Designing a minibinder against a HIT domain protein

The site on this HIT domain-containing protein from Candidatus Saccharibacteria posed a problem of mixed chemistry. Isoleucines and phenylalanines lay among histidines, acids and lysines, so a binder had to cover greasy surface while accommodating polar groups that are costly to take away from water.

The target had this sequence: MEDSIFTKIIKGQIPCHKIYEDERTMAFLDISPNEQGHTLLVPKKQVDKIYELDDETYGYLWYIAKKIAVHYEATLGHRVTFQVVGVDVPHAHIHIIPYDPANHSSHAEHAEEKQARKPDHESLARTAEMLRLA

The starting design, a three-helix minibinder of 65 residues, had this one: SLYDELADIIPKIRSRRELRRMYRYLEEKAKEAKKRIEEGENVEEAKELLRDYLYAAVYVASKLA

Folding the sequences together gives this model.
Amino acid sequence: MEDSIFTKIIKGQIPCHKIYEDERTMAFLDISPNEQGHTLLVPKKQVDKIYELDDETYGYLWYIAKKIAVHYEATLGHRVTFQVVGVDVPHAHIHIIPYDPANHSSHAEHAEEKQARKPDHESLARTAEMLRLA
Amino acid sequence: SLYDELADIIPKIRSRRELRRMYRYLEEKAKEAKKRIEEGENVEEAKELLRDYLYAAVYVASKLA
Repeated sequence: MEDSIFTKIIKGQIPCHKIYEDERTMAFLDISPNEQGHTLLVPKKQVDKIYELDDETYGYLWYIAKKIAVHYEATLGHRVTFQVVGVDVPHAHIHIIPYDPANHSSHAEHAEEKQARKPDHESLARTAEMLRLA
Repeated sequence: SLYDELADIIPKIRSRRELRRMYRYLEEKAKEAKKRIEEGENVEEAKELLRDYLYAAVYVASKLA
């Protein structure tokens, strides 16, 4: 099985804005974020569909997702949402997305407009420094 | 840099089909650069290309994730 893009990140072949890493998982910022702190959490084991993970890895992944969300709410003051889409990247991943109500008002810039922008790696680096979980 | 040029283009791709096509293209270019490194051909240039292609591939994957 060929290494996924997330496996290449895990192996250090591609830089990322890391939030958390242990022996089994890694979390890093999405470089096209919908919200400040939009994070991807991945198991180090490369398995396509999240429900194909063995039960222990599946549970551990969500335990870490919960830890990150609690930390993000404490740090940013916002509710945190989770999404699993998983249709185009064949490596199980959880989106962890803070929800700032100001970004969802009728006067706010929409997610599509935000996604049209180039990555701001300086801003992402500052965000990672603020949100990194030891 | 090549990444900066690609990063200007990628946000303009709105079709998921086109994004998948770009991702495969970037992977193939990365493999070509890696082969050049392994063969000792213009190694420093090839290393820069490899980094830029892979980082652009991450950007496309982010839009697909």

All structures and binding effects described here were computed, and however plausible, they remain unmeasured predictions. Each mutant was built from, and compared with, the best design up to that point, called the reference.

The first mutant had threonine in place of Ala65, the binder's terminal residue, whose backbone hydrogen-bonded to the target's His95. It was a poorer predicted binder, and the starting design remained the reference. No reliable bound arrangement emerged, so there were no new contacts to explain the result.

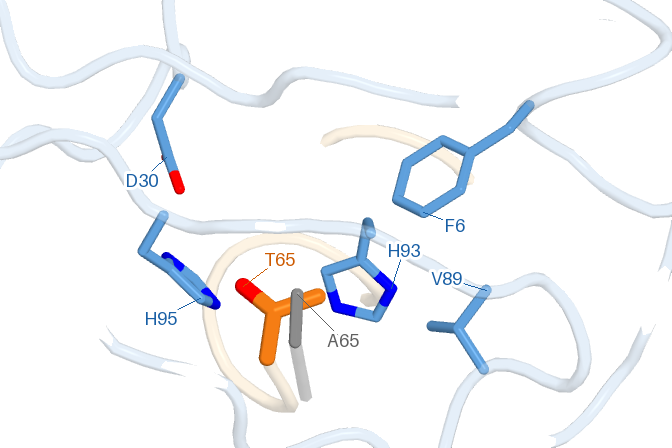
Threonine (orange) in place of binder Ala65 (gray), with target residues including His93 and His95 in blue. Only one of the repeated predictions is pictured each time, with dashes for its possible hydrogen bonds; the text follows the consensus of the predictions, so the two can differ.

Next came tyrosine in place of Arg16, which reached from the binder's second helix to form a salt bridge with the target's Asp88. The mutation was predicted to be severely damaging and was dropped. The mutant's position on the target was uncertain, but a neutral ring could not have replaced the charge pairing, a likely source of the penalty.

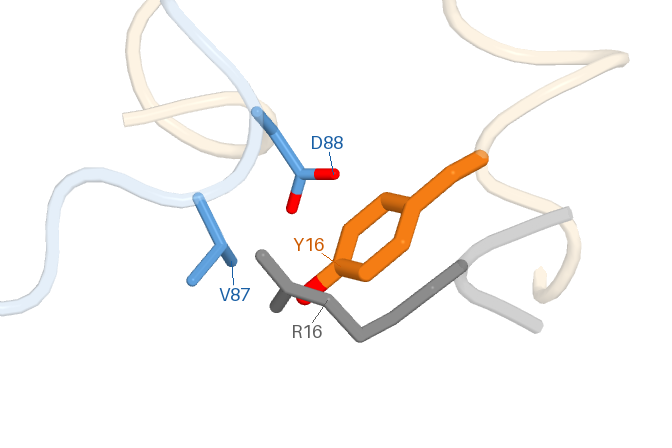
Tyrosine in place of binder Arg16, with target Val87 and Asp88.

In the first helix, tyrosine was tried in place of Pro11, which lay against the target's Ala116 and Lys118. Predicted affinity was about the same, and proline stayed. The tyrosine kept both contacts and added the target's Arg117, while a few contacts shifted along the binder's third helix. This spot apparently had room for a large ring but little use for one.

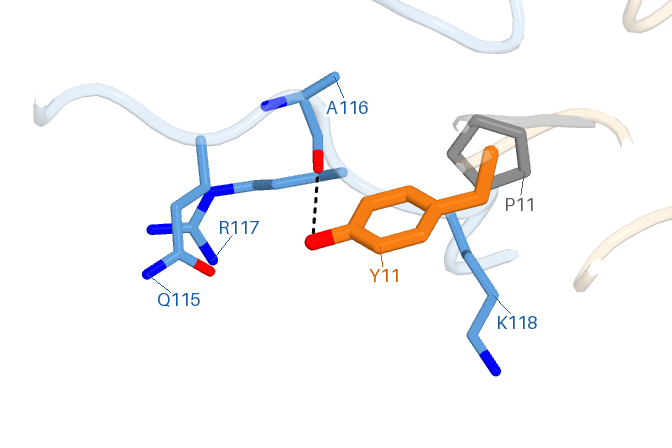
Tyrosine in place of binder Pro11, with target Ala116, Arg117 and Lys118.

The third helix then received methionine in place of Tyr55, whose ring touched the target's Ile14, Pro15 and His121, with a hydrogen bond to that histidine. This was predicted to stabilize the complex greatly, and the mutant became the reference. Methionine retained only the Pro15 contact, and the binder's Ser62 exchanged hydrogen bonds to target Asp30 and the Ser32 backbone for one to the Ser32 side chain. These contacts did not explain the gain, though a slimmer, flexible residue may have let the helix settle more comfortably.

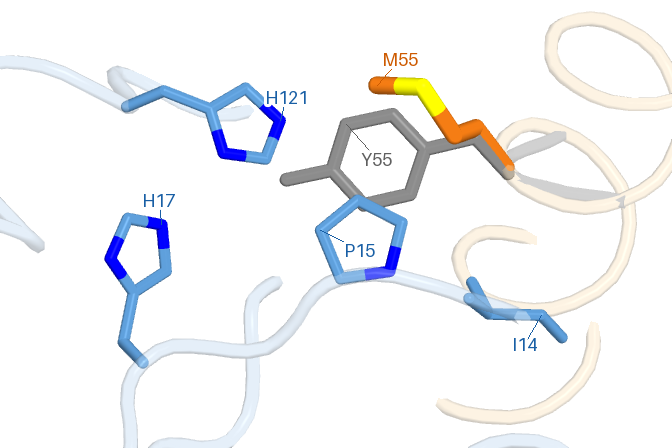
Methionine in place of binder Tyr55, with target Ile14, Pro15 and His121.

Serine was then put in place of Arg20, another second-helix residue that formed a salt bridge with the target's Asp88. Predicted affinity was far lower, so arginine was retained. Serine hardly reached the aspartate, and although the binder's Ser62 regained its bond to target Asp30, the short side chain probably left Asp88 without a needed partner.

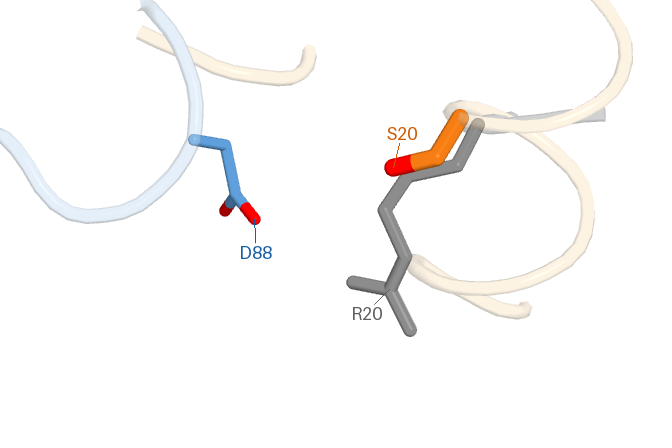
Serine in place of binder Arg20, with target Asp88.

A double mutant in the third helix had threonine in place of Val58 and methionine in place of Lys63. The valine had nestled among the target's Ile5, Ile9 and Ile14, and the lysine had hydrogen-bonded to the backbone of target Gln115. The pair was predicted to destabilize the complex strongly and was discarded. Threonine only grazed the isoleucines, while methionine rested on Gln115 without the bond. A hydroxyl facing greasy surface and a lost hydrogen bond were both plausible costs, but their effects could not be separated.

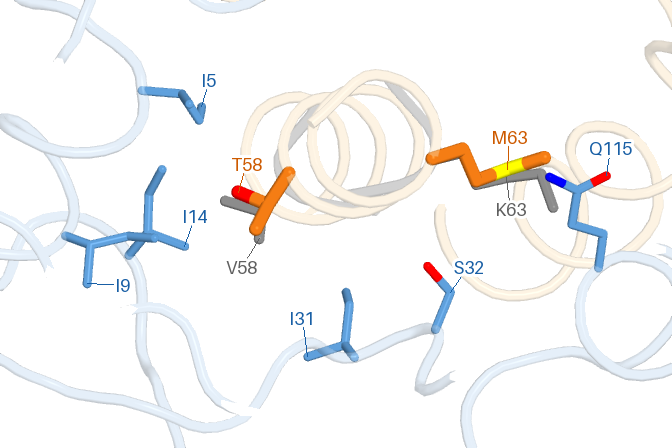
Threonine and methionine in place of binder Val58 and Lys63, with target Ile5, Ile9, Ile14 and Gln115.

On the same helix, tryptophan was tested in place of Ser62, then hydrogen-bonded to the target's Ser32. The result was a far poorer predicted binder, and the reference stood. The complex could not be modelled with confidence, so the idea that the bulky double ring did not fit remained a guess.

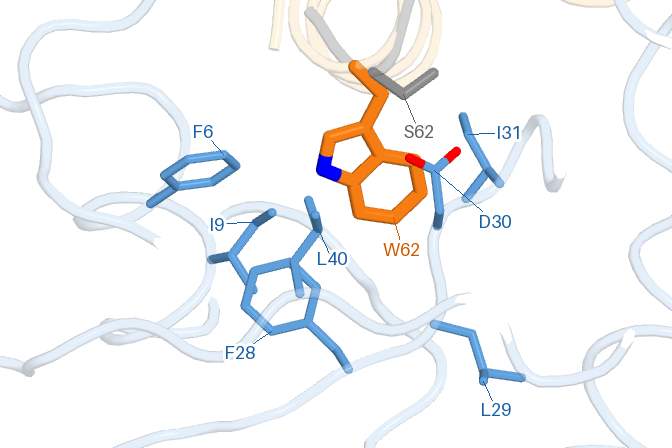
Tryptophan in place of binder Ser62, with target Phe6, Phe28, Asp30, Ile31 and Leu40.

Another mutant combined leucine in place of Val58, which faced the target's Ile5, Ile9 and Ile14, with serine in place of Ala65, whose backbone bonded to target His95. Predicted affinity was higher, and both mutations were carried forward. Leucine held the same isoleucines and also reached target Ile31, whereas serine only brushed His95 and its neighbors. The binder's Tyr23 and Ala61 eased away from target Ile5. Fuller coverage of the greasy patch was an appealing explanation, but neither mutation was tested alone.

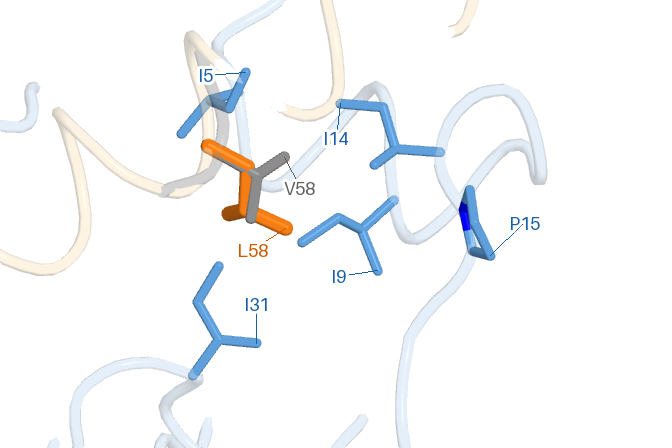
Leucine in place of binder Val58, with target Ile5, Ile9, Ile14 and Ile31.

In the second helix, aspartate went in place of Glu27, which formed a salt bridge with the target's Lys8 but also sat near its negatively charged Glu2. The mutation was predicted to be advantageous and entered the reference. Both the attraction and the repulsion persisted, and the binder's Ala61 returned to target Ile5. The shorter acid may have balanced the two charges better or allowed closer packing nearby.

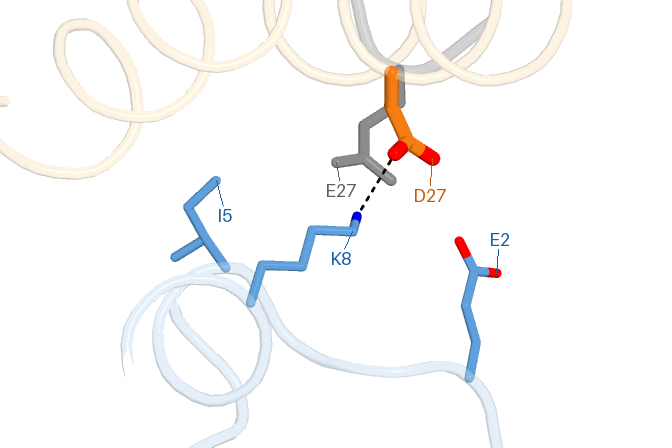
Aspartate in place of binder Glu27, with target Glu2, Ile5 and Lys8.

One helical turn away, valine was tried in place of Tyr23, which in this reference leaned on the target's Ile5. Predicted affinity fell sharply, and tyrosine was kept. Valine made no lasting contact with the target, presumably because it was too short to span the gap.

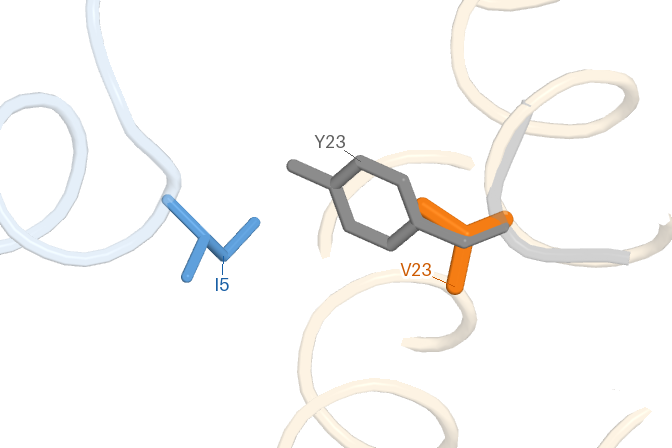
Valine in place of binder Tyr23, with target Ile5.

Isoleucine in place of Leu58 was then paired with tyrosine in place of Ser65. The leucine covered the target's isoleucine cluster, and the serine backbone now bonded to target His95. Together the mutations were predicted to be highly damaging, and neither was adopted. Isoleucine touched the same cluster, and tyrosine kept the backbone bond while adding contacts with target Phe6, Asp30, Leu40, Val89 and His93. However, the binder's Tyr3 lost its hydrogen bond to target His121, and its Ser62 lost those to Asp30 and the Ser32 backbone. Either the large ring or the altered branching might have displaced the binder.

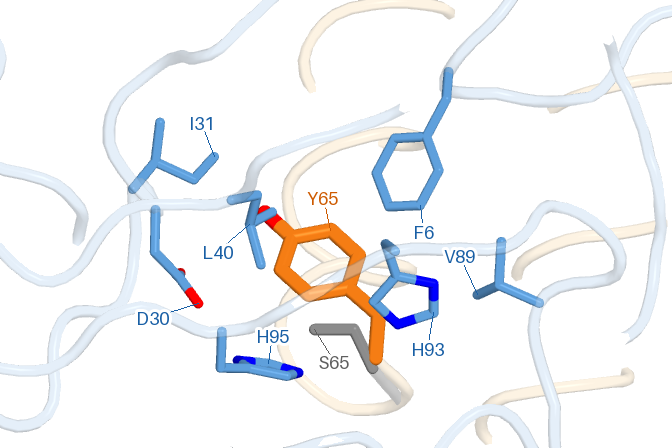
Tyrosine in place of binder Ser65, with target Phe6, Asp30, Leu40, His93 and His95.

The next mutant carried glutamate in place of Asp8, in the first helix, and proline in place of Arg16. The old residues formed salt bridges with the target's Lys118 and Asp88, respectively. This combination was predicted to destabilize the complex and was set aside. Glutamate kept its bridge and packed against Lys118, but proline had no regular partner, and several third-helix contacts disappeared. Losing the arginine's charge would fit the earlier tyrosine result, although the glutamate could also have contributed.

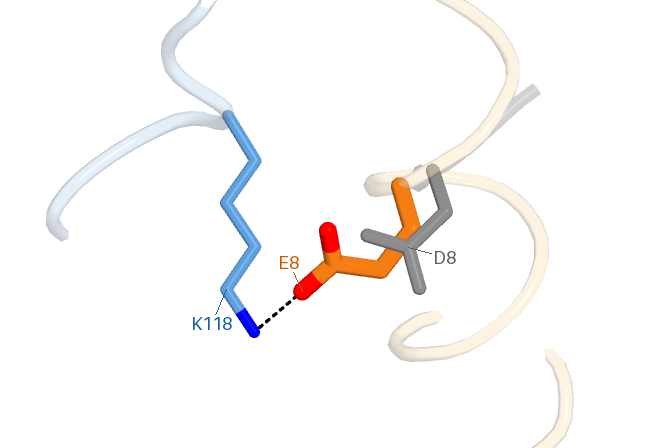
Glutamate in place of binder Asp8, with target Lys118.

A charge reversal followed, with arginine in place of Asp27, the acid that paired with the target's Lys8 beside its Glu2. This made a poorer predicted binder, so aspartate remained. Arginine bridged to Glu2 and bonded to the backbone of target Asp3, but now faced a like charge in Lys8. The binder's Ala7, Leu58 and Ala61 also lost some packing. The longer residue seemed to trade one repulsion for another while disturbing the fit.

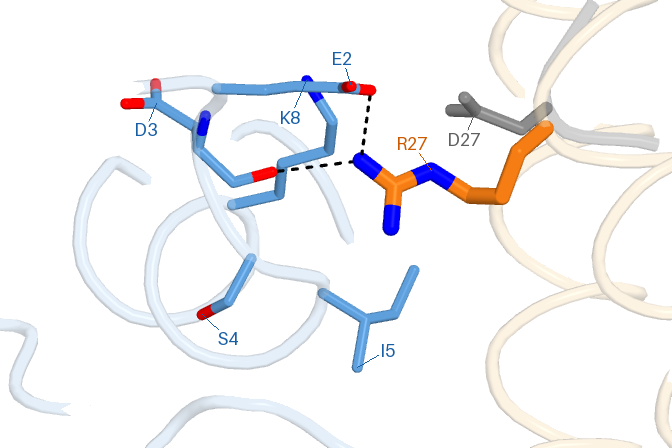
Arginine in place of binder Asp27, with target Glu2, Asp3 and Lys8.

Serine in place of Asp8 came together with arginine in place of Lys31, on the second helix. The aspartate had been paired with the target's Lys118 and the lysine with its Glu2. Predicted affinity was lower, and the reference was unchanged. Arginine preserved the Glu2 bridge, while serine scarcely met Lys118. The missing charge pair was a possible cause, though this mutant did not isolate it.

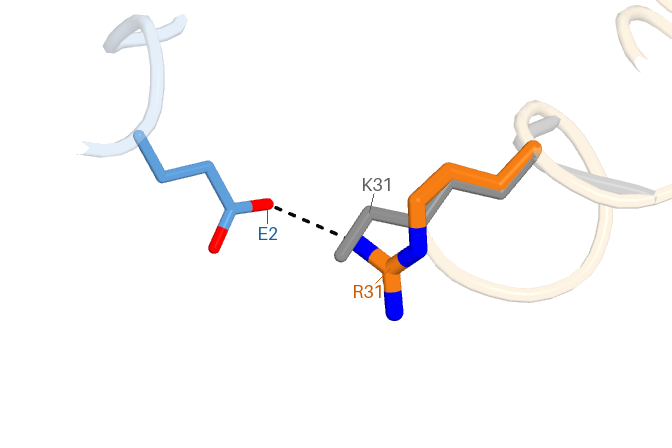
Arginine in place of binder Lys31, with target Glu2.

Asparagine was then tested in place of Arg20, still in its salt bridge with the target's Asp88. The mutation was predicted to be tolerated, with no clear change, and was not carried forward. Asparagine formed a hydrogen bond to Asp88. Set beside the serine result from an earlier reference, this suggested that reaching the aspartate with a polar group mattered more here than carrying a charge.

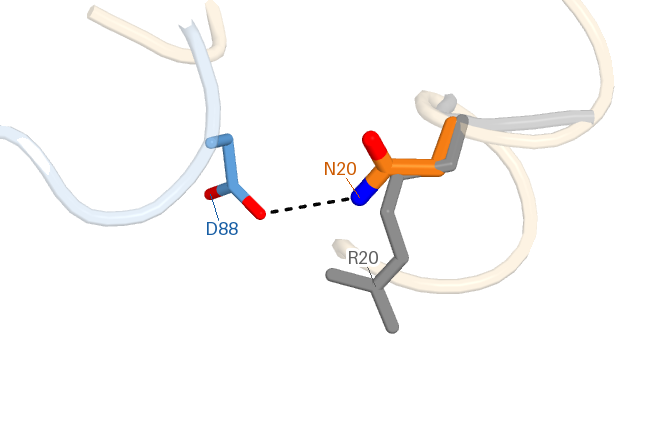
Asparagine in place of binder Arg20, with target Asp88.

Phenylalanine in place of Tyr23 removed the hydroxyl from the ring lying on the target's Ile5. Predicted affinity hardly moved, and tyrosine stayed in the reference. Phenylalanine maintained the contact that valine had lost, implying that the ring was the useful part of this side chain.

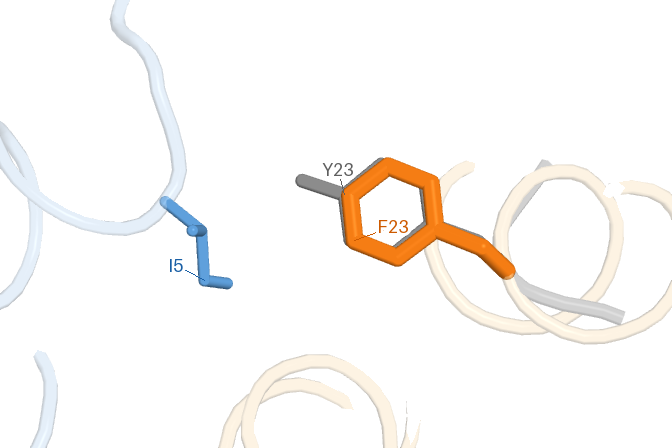
Phenylalanine in place of binder Tyr23, with target Ile5.

Glutamine was next put in place of Leu58, which contacted the target's Ile5, Ile9, Ile14 and Ile31. It was predicted to be damaging and was not kept. Glutamine reached the same isoleucines, though the binder's Ala7 lost touch with target Lys118. An amide surrounded by hydrocarbon gives up its bonds to water for little return, which probably made similar contacts worth less.

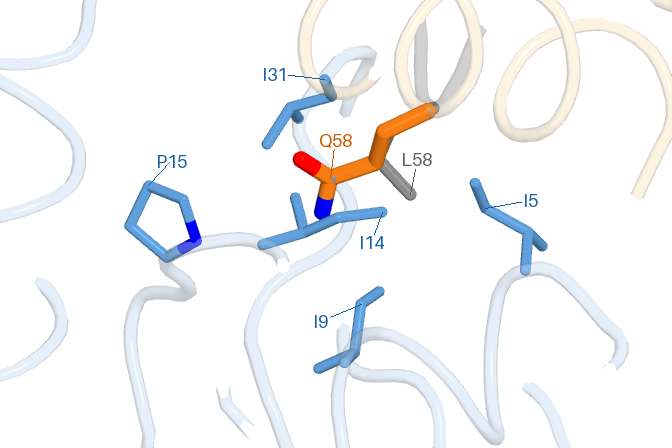
Glutamine in place of binder Leu58, with target Ile5, Ile9, Ile14 and Ile31.

Leucine was tried in place of Ser62, which was hydrogen-bonded to the target's Asp30 and to both the side chain and backbone of its Ser32. The mutant was a better predicted binder and became the reference. Leucine gave up those bonds and packed against target Phe6, Asp30, Ile31 and Leu40. The binder's Leu58 lost its contact with Ile31, while its Asp8 and Pro11 gained packing. Apparently this largely nonpolar pocket rewarded a medium-sized hydrophobic group, even though it had not suited tryptophan.

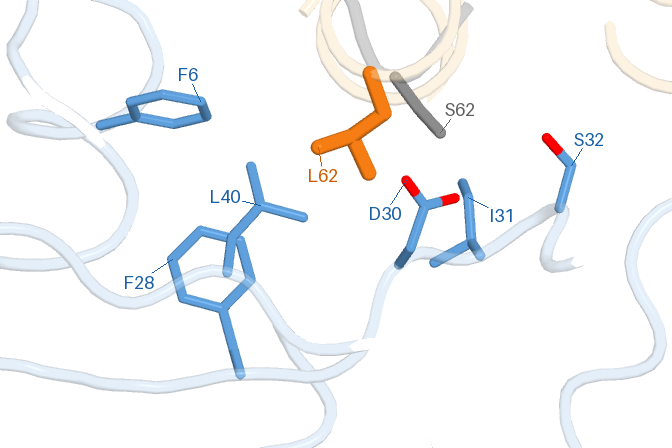
Leucine in place of binder Ser62, with target Phe6, Asp30, Ile31 and Leu40.

That mutant was the best design overall, a far better predicted binder than the start, with a confidently modelled interface. It had acquired Asp27, Met55, Leu58, Leu62 and Ser65, giving this sequence: SLYDELADIIPKIRSRRELRRMYRYLDEKAKEAKKRIEEGENVEEAKELLRDYLMAALYVALKLS

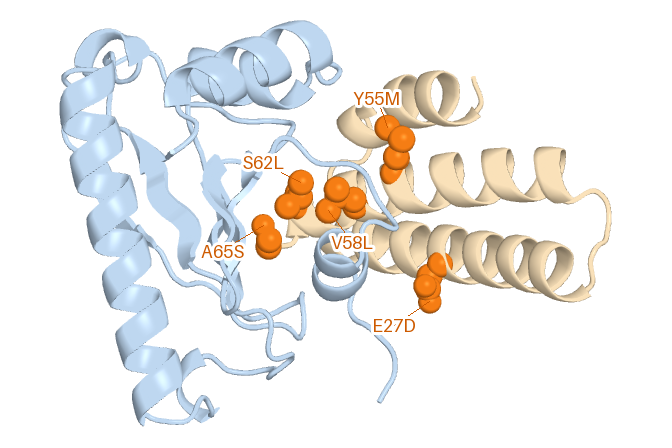
The final complex, with the target in pale blue, the binder in pale orange and the side chains that differed from the start as orange spheres.

Taken together, the predictions favored a hydrophobic face on the binder's third helix: methionine at 55 against the target's Pro15, leucine at 58 on its isoleucine cluster, and leucine at 62 beside its Phe6 and Leu40. An aromatic ring at binder position 23 supported that face by covering target Ile5. Around it, they favored arginine at 16 and either arginine or asparagine at 20 for target Asp88, and aspartate at 27 for target Lys8. The best design also kept an acid at 8 for target Lys118 and a base at 31 for target Glu2, although neither position was varied alone.

The predictions disfavored side chains too short to reach from 20 or 23, loss of the arginine at 16, arginine at 27, polar groups at 58, tryptophan at 62 and, less certainly, anything larger than serine at 65. Matching the size and polarity of each side chain to its patch of target counted for more than simply adding contacts.